# Fitting a minibinder to the strand edge of a phosphoesterase

The surface this binder covers has two main parts: an exposed β-strand edge, and a largely hydrophobic patch beside it where a neighboring strand meets a helix. Both belong to a phosphoesterase from Mycoplasmatota, and the sequence here may be just one domain of it.

Target sequence: MTTFIILSDNHGDLQVISDILSSEKYDIAIHLGDYLCESSFMKKHFDFYVAGNNDFDFNAKESYELEIEGLRISLQHGHLIGSYEQLEDVNFMFNYANKYKIDILMFGHTHTPLLFTNKSVTLINPGSTSLPRFGSKSGYVLLTLNEKMIVNLERKTLVRR

Starting minibinder, 74 residues: MDVAERLAARFRAFLRSSGLPGSVEVSKAPLDDGRTVYHVVFIDEDGEPTFNLDVYTDPDGEVETWRLSNVRLN

Predicted structure:
């Protein structure tokens, strides 16, 4: 059983990252890009992180493909997948994930949360910890997997953000 | 429009814009701590429930947590 904490798009707000990570229990910490800080901070706090379109960290990866709990998990910021409109189009994202045989697609970029599954593909966008858009609230995601079961997939809202 | 109606409208619009078939039903239950949980149930075109999304709001109706649980993946 594996618990992930998933953050994205803090846009240089390092205190929010520290506050979130200290307040939760997890096995794996993931950041989906647009962190706008030194890679040393990201390497200290996250097991996996990807560069977003505003990160000029040329040594960071733009994607990860992981196999955990029998599932293929893809980590991408999203800017290389499609437009903002396409990233909000669930059918587009399901087709993308199916093409690359992805079971769980984690992405950011839109600053708007998305949690959805058709049981073959699960889409996870935590939204922004710091600069939410379109009336959404600042937040992050907790995901617990056990074998091929989503035990819990939860988007938590920050009180002040 | 109350919170349940706003959630139902939002997720129905999401299905339409995504080209996904089916429907959404929303019910609510008060919690002892002053929060409310809204059970958002997605129903496929055969009338079968596919999964639940639970939305927790504070007493002012602001969303605190979204939650899926116990979903078996293919």
């Amino acid at each position: 059983m594996t618990t992930f904490i998933i953050l994205s798009d803090n846009h240089g707000d390092l205190q929010v990252i520290s506050d979130i990570l200290s307040s939760e229990k997890y096995d794996i910490a993931i950041h989906l890009g647009d962190y706008l800080c030194e890679s040393s901070f990201m390497k200290k706090h996250f097991d996996f992180y990807v560069a977003g379109n505003n990160d000029f960290d040329f040594n960071a990866k733009e994607s990860y493909e992981l196999e955990i709990e029998g599932l293929r998990i893809s980590l991408q910021h999203g800017h290389l997948i499609g437009s903002y409109e396409q990233l909000e189009d669930v059918n587009f994202m399901f087709n993308y994930a199916n093409k690359y045989k992805i079971d769980i697609l984690m992405f950011g970029h839109t600053h708007t949360p998305l949690l959805f599954t058709n049981k073959s593909v699960t889409l996870i966008n935590p939204g922004s910890t710091s600069l939410p858009r379109f009336g959404s609230k600042s937040g992050y995601v907790l995901l617990t997997l056990n074998e091929k079961m989503i035990v819990n997939l939860e988007r938590k809202t920050l009180v002040r953000r | 429009m109350d919170v349940a109606e706003r959630l139902a409208a939002r997720f129905r619009a999401f299905l339409r814009s995504s080209g996904l078939p089916g429907s959404v039903e929303v019910s609510k239950a008060p919690l002892d701590d002053g929060r409310t949980v809204y059970h958002v149930v997605f129903i496929d075109e055969d009338g079968e429930p596919t999964f639940n999304l639970d939305v927790y709001t504070d007493p002012d109706g602001e969303v605190e947590t979204w939650r899926l649980s116990n979903v078996r993946l293919n």

The binder's fourth strand pairs with the target's edge through backbone hydrogen bonds, while its first helix and nearby residues cover the patch. All structures and binding effects here are computed, not measured. Each mutant is made from, and compared with, the best design so far, called the parent sequence.

## The pairing strand and the tail

Q: Binder N70, in the fourth strand, pairs its backbone with target I150 and V151. What does N70→R do?

A: Predicted binding is much weaker, and the mutant cannot be placed reliably on the target. Arginine could make the same backbone bonds, so its length or charge may be the problem.

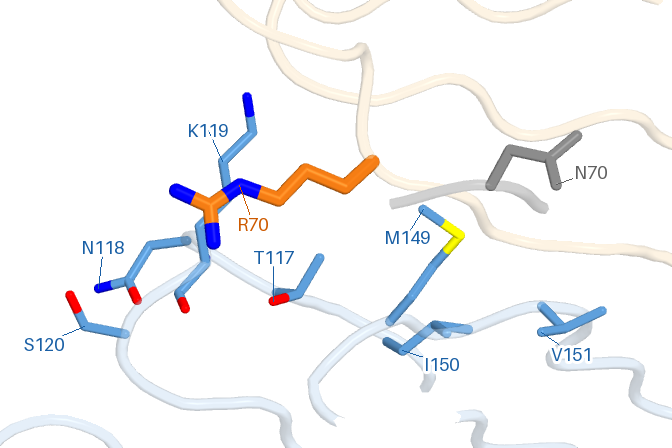
N70→R laid onto the parent's pose, with the old side chain gray, the new one orange and target residues, including I150 and V151, blue. Here and below, any dashes link polar atoms that lie close in one sampled model; the text follows the consensus of the predictions, so the two can differ.

Q: On the same strand, binder L68 meets target L153 through both side chain and backbone. How does L68→I fare?

A: It ranks better and becomes the parent sequence. I68 keeps the L153 contacts and adds target L115, which binder W66 now touches too. Isoleucine's β-branched shape favors strands and may fit this hydrophobic spot more closely.

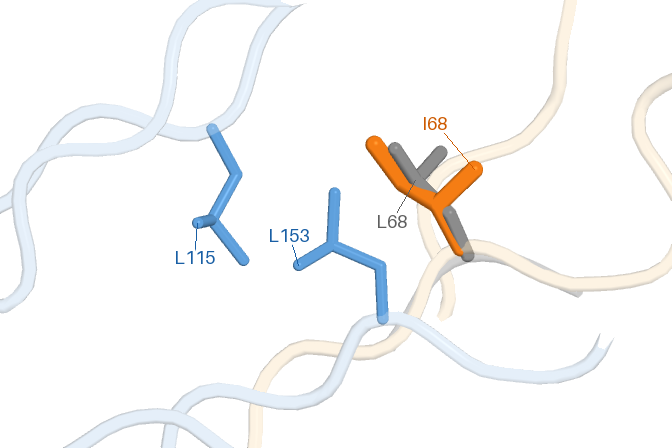
L68→I beside target L115 and L153.

Q: Near the strand's end, binder R72 lies against target M149 and hydrogen-bonds to the backbone of E147. What follows from R72→Q?

A: The ranking hardly moves, so the parent sequence stays. Q72 keeps M149 and bonds to the backbone of target K148 instead, while binder W66 loses target L115. The positive charge seems dispensable.

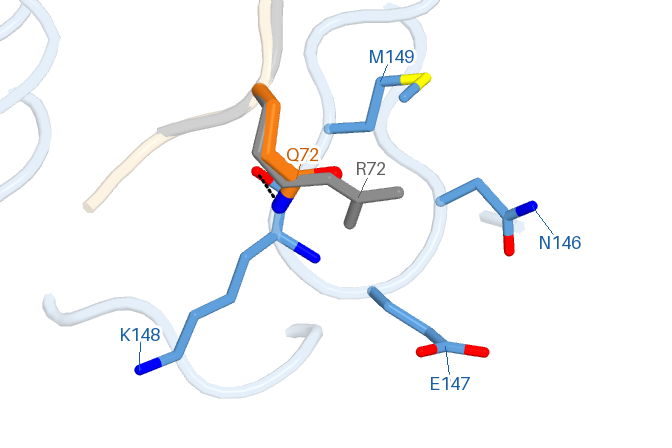
R72→Q with target E147, K148 and M149.

Q: What if R72→Y puts a ring at that same position beside target M149?

A: This mutant ranks far worse, with no dependable model of the complex. A rigid ring may not fit where flexible, polar arginine and glutamine do.

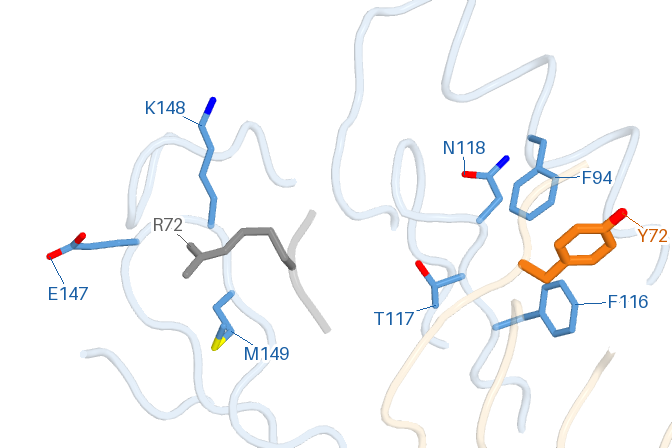
R72→Y overlaid on the parent's pose, near target E147, K148 and M149.

Q: Binder I68 rests against target L115 and L153. What is the effect of I68→E?

A: The substitution is expected to reduce affinity sharply, and no convincing bound arrangement emerges. Burying a carboxylate between leucines would probably cost it its water without supplying a partner.

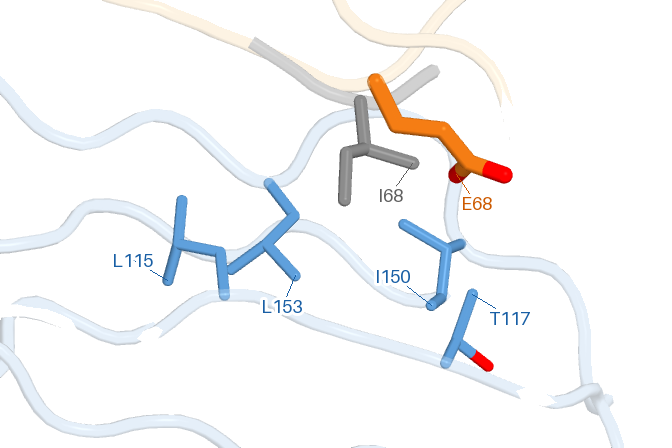
I68→E set on the parent's pose, with target L115 and L153.

Q: At the start of the strand, binder E64 pairs its backbone with target T157. What happens when E64→K reverses its charge?

A: The modelled interaction gets much weaker, leaving the binder's placement uncertain. A backbone contact alone does not explain this sensitivity.

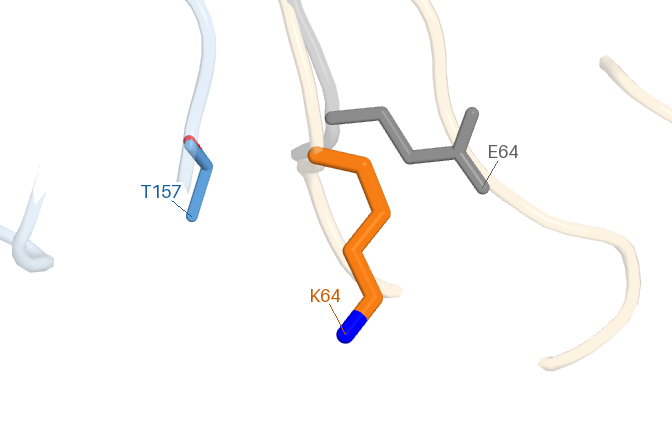
E64→K superimposed on the parent's pose, beside target T157.

Q: Binder V71 touches target K119 and pairs its backbone with I150. How does the strand respond to V71→W?

A: Predicted binding is far weaker, and the complex has no trustworthy structure. Tryptophan is probably too bulky for the space that a compact valine occupies.

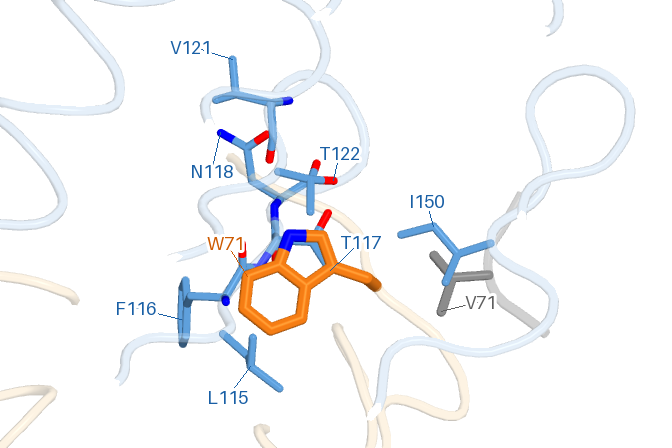
V71→W laid onto the parent's pose, among target L115, T117 and I150.

Q: The binder's C-terminal N74 rests on target K119, pairs with its backbone and hydrogen-bonds to S120. What about N74→L?

A: It ranks much worse, without a clear binding position. Leucine resembles asparagine in size, but its side chain cannot hydrogen-bond, which likely matters beside this polar loop.

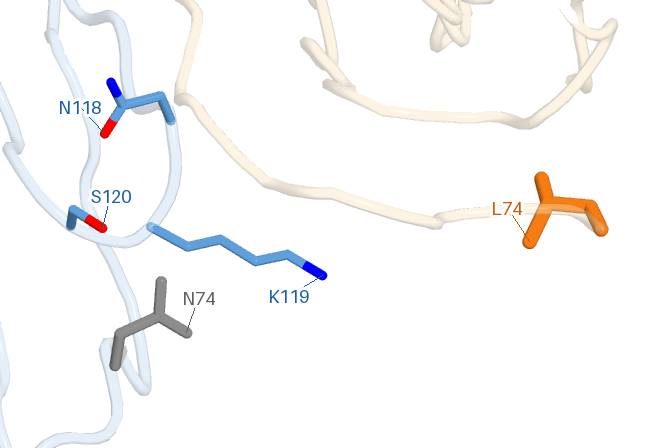
N74→L overlaid on the parent's pose, with target N118, K119 and S120.

Q: Binder E62, in the loop before the strand, forms a salt bridge with target K137, while binder S69 only grazes target I150 and V151. What do E62→R and S69→K do together?

A: The pair is expected to enhance affinity, and both enter the parent sequence. The contacts do not show why: R62 trades the salt bridge for a like charge near K137, and K69 merely brushes target I150, V151 and N152. Neither substitution can be credited alone.

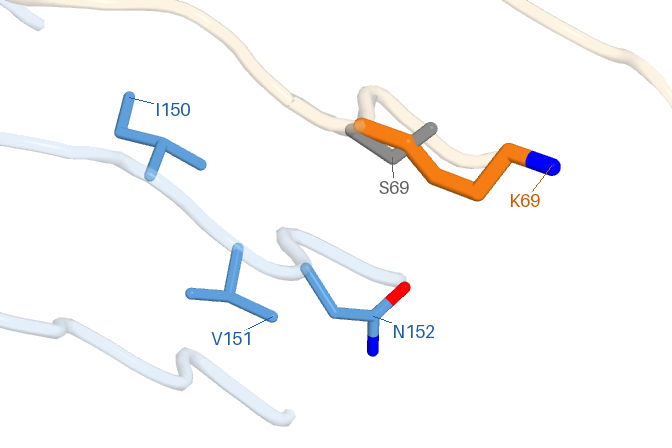
S69→K next to target I150, V151 and N152.

## Across the helix, strand and tail

Q: Binder F14, in the first helix, covers target V90, L114 and F116, and binder N70 pairs with target I150 and V151. How do F14→E and N70→W fare together?

A: The modelled interaction gets far weaker, and no reliable complex appears. A charge on the hydrophobic patch could be responsible, as could another large residue at position 70. This mutant cannot separate them.

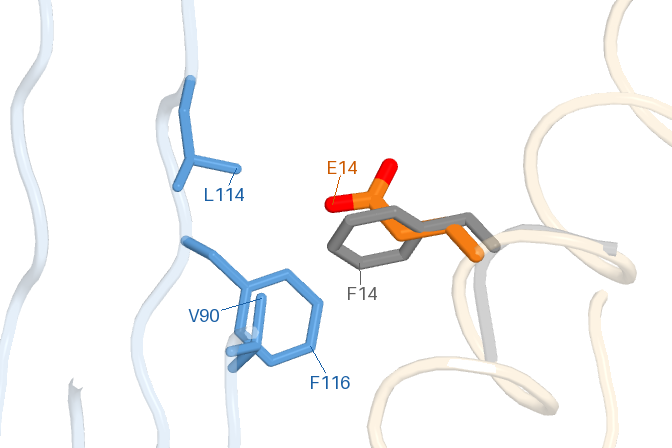
F14→E set on the parent's pose, facing target V90, L114 and F116.

Q: Binder N74 holds target K119 and S120. What does N74→D, similar in shape but charged, do?

A: Predicted binding is weaker, although D74 makes the same contacts. They do not explain the drop, but together with the leucine result it suggests a preference for a neutral, polar side chain.

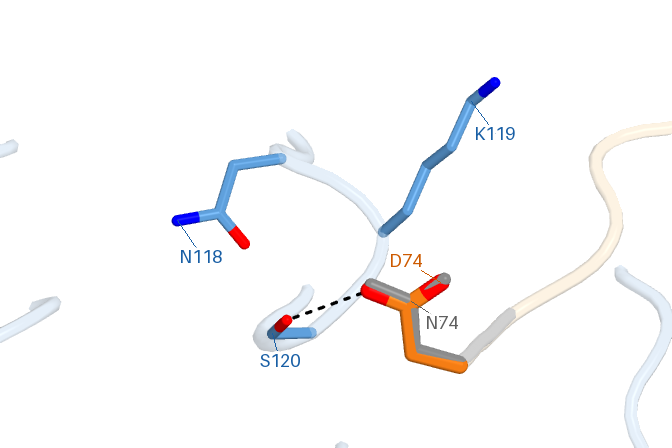
N74→D with target N118, K119 and S120.

Q: In the current parent sequence, binder R72 simply leans on target M149. How does R72→Q behave in this background?

A: Predicted binding is about the same, and arginine is retained. Q72 keeps M149 and bonds to the backbone of target K148, while binder R67 loses its contact with target E154. The gain and loss may offset each other.

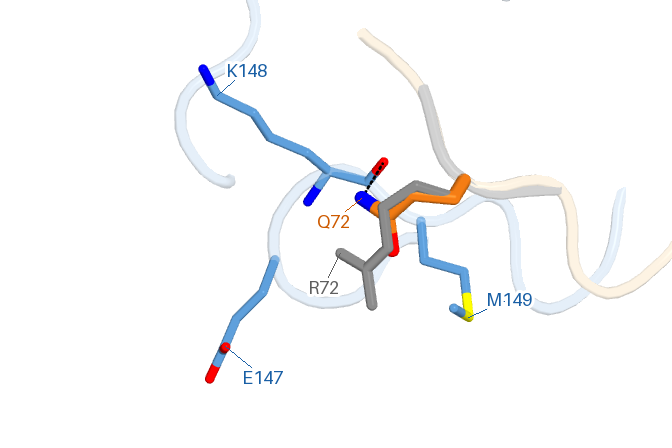
R72→Q beside target E147, K148 and M149.

Q: Binder L15, in the helix, touches target F116, and binder R72 touches target M149. What comes of combining L15→Q with R72→L?

A: The mutant ranks far worse, and its binding position is unresolved. Glutamine may cover F116 poorly, or position 72 may need a polar tip; the blame cannot be assigned.

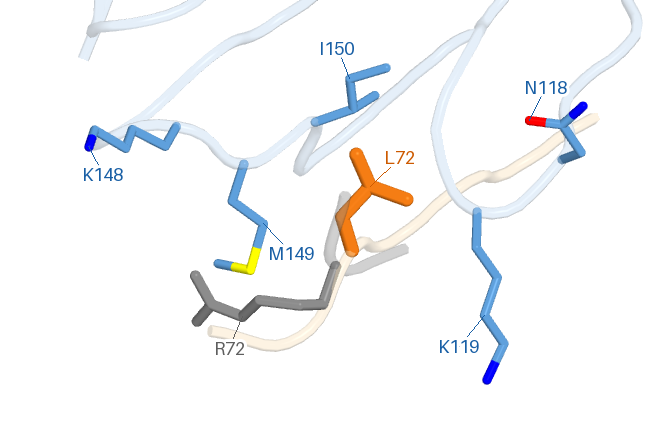
R72→L near target K148, M149 and I150.

Q: In the helix, binder S18 has a backbone hydrogen bond with target N91. What does the extra methyl group of S18→T do?

A: It is expected to reduce affinity. T18 lacks that bond and only skims target E88, D89, V90 and N91, and binder R67 loses its hydrogen bond to target N152. A branched side chain may keep the helix from settling closely here.

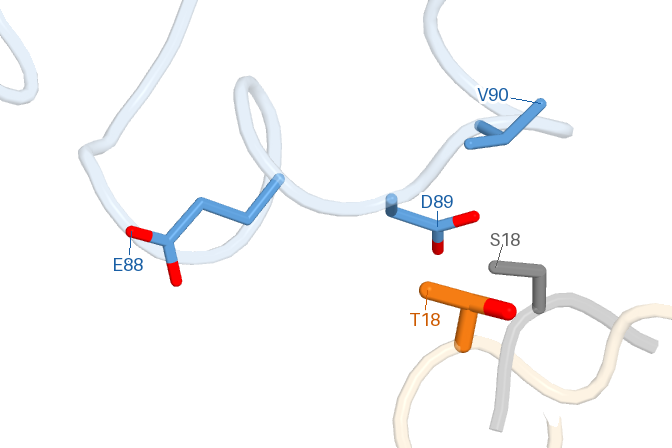
S18→T alongside target E88, D89 and V90.

Q: On the pairing strand, binder R67 hydrogen-bonds to target N152 and lies along both N152 and E154. How does R67→Y compare?

A: Predicted binding is much weaker, with no credible docked structure. Arginine's reach and positive charge plausibly suit these polar and acidic neighbors in a way that tyrosine does not.

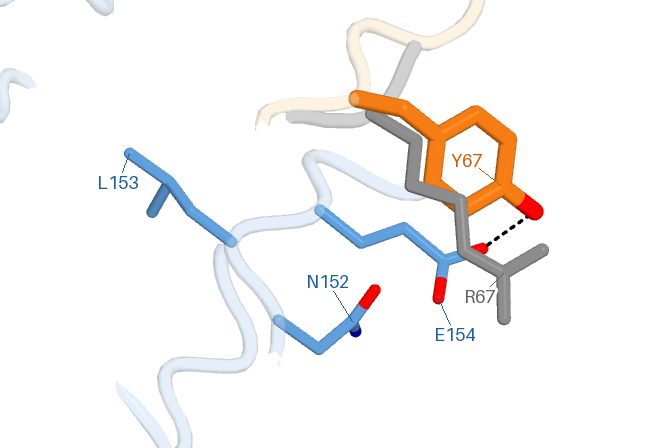
R67→Y with target N152, L153 and E154.

## The F116 patch and the neighboring strand

Q: Binder F14 sets its ring against target V90, L114 and F116. What happens with F14→M?

A: The modelled interaction gets much stronger, and M14 joins the parent sequence. It keeps V90 and F116 but gives up L114. Binder S18 now bonds to the backbone of target V90 in place of N91, and binder R62 is no longer close to target K137. A flexible hydrophobic side chain may let the helix seat more comfortably, even while touching less of the patch.

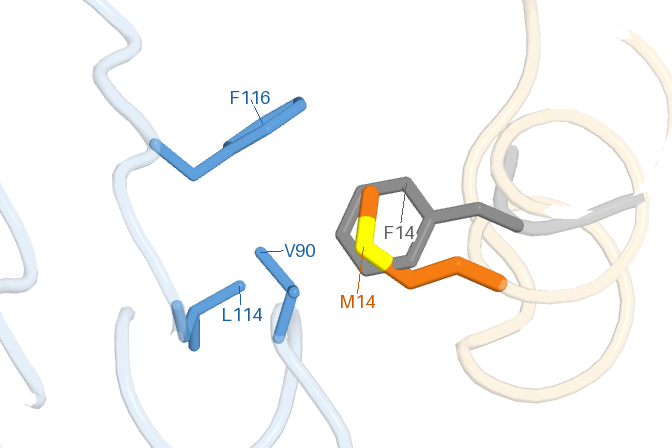
F14→M facing target V90, L114 and F116.

Q: Binder L20, in the loop after the helix, contacts target V90, N91 and F116. What does L20→M do?

A: It ranks far worse. M20 keeps F116 but moves from V90 and N91 to target F94 and N118. Binder L15 loses F116, and binder S18 loses its bond to V90. Meanwhile, binder M14 reaches target L114 and binder R62 again approaches target K137. The longer side chain seems to shift the binder across the patch.

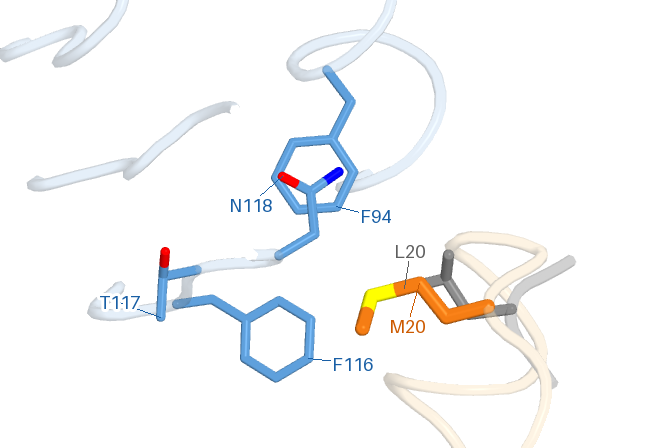
L20→M with the parent laid onto the mutant's pose, near target F94, F116 and N118.

Q: On the pairing strand, binder W66 lies against target P113 and L115 and pairs its backbone with R155. What is the effect of W66→E?

A: Predicted binding is stronger, and the substitution is kept. E66 retains the backbone pairing but loses the hydrophobic contacts, so the contacts do not account for the gain. Attraction to the target's basic R155 or K156 is conceivable, though no salt bridge is seen.

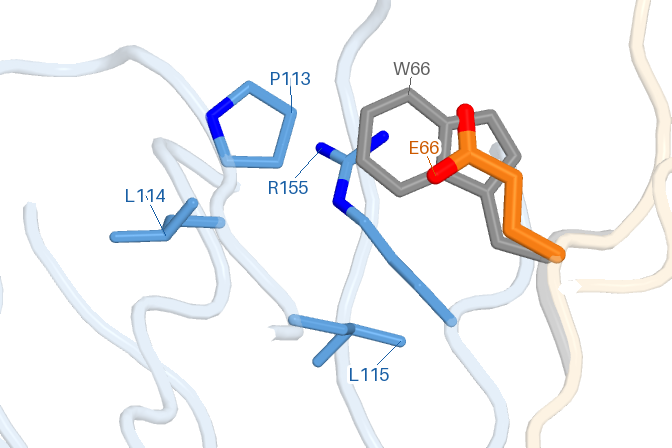
W66→E with target P113, L115 and R155.

## The whole interface

The best design carries F14→M, E62→R, W66→E, L68→I and S69→K. It ranks far better than the starting design, and its interface is predicted with confidence.

Final sequence: MDVAERLAARFRAMLRSSGLPGSVEVSKAPLDDGRTVYHVVFIDEDGEPTFNLDVYTDPDGRVETERIKNVRLN

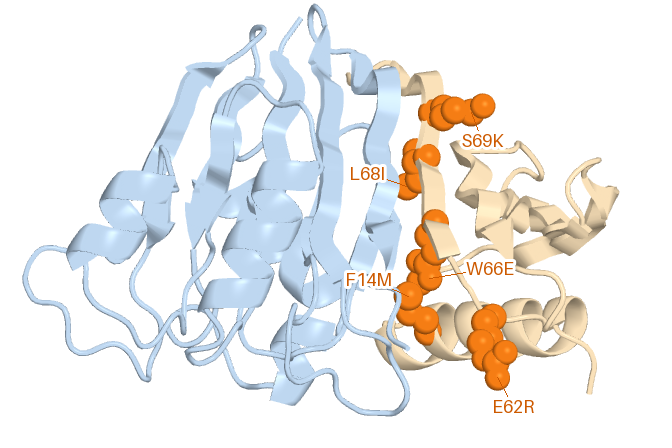
The final complex, with the target pale blue, the binder pale orange and side chains that differ from the start as orange spheres.

The predictions favor a binder whose residues 64 to 73 pair along the target's edge, from T157 back to K148. Although backbone bonds run through this seam, side chains matter greatly. Compact, β-branched hydrophobic residues suit binder positions 68 and 71, with isoleucine at 68 meeting target L115 and L153. Glutamate is preferred to lysine at binder position 64 and to tryptophan at 66, and asparagine is best retained at 70.

The polar contacts favor binder R67 beside target N152 and E154, a flexible arginine or glutamine at 72 over target M149, and a neutral asparagine at 74 by target K119 and S120. Binder R62 and K69 are supported only as a pair.

Over target V90 and F116, the predictions favor methionine at binder position 14, a small serine at 18 and leucine at 20. Methionine's opposite effects at 14 and 20 suggest that shape matters as well as hydrophobicity. Binder L15, F42 and F51 complete the cover of F116, and binder L73 nestles against target L71, I104 and I150, though none of these is tested alone.

The changes to avoid, by these predictions, are aromatic rings at binder positions 67, 71 and 72, large residues at 70, negative charge at 68 or 74, and leucine at 74. Polar replacements at 14 and 15 also look risky, but that evidence comes only from double mutants.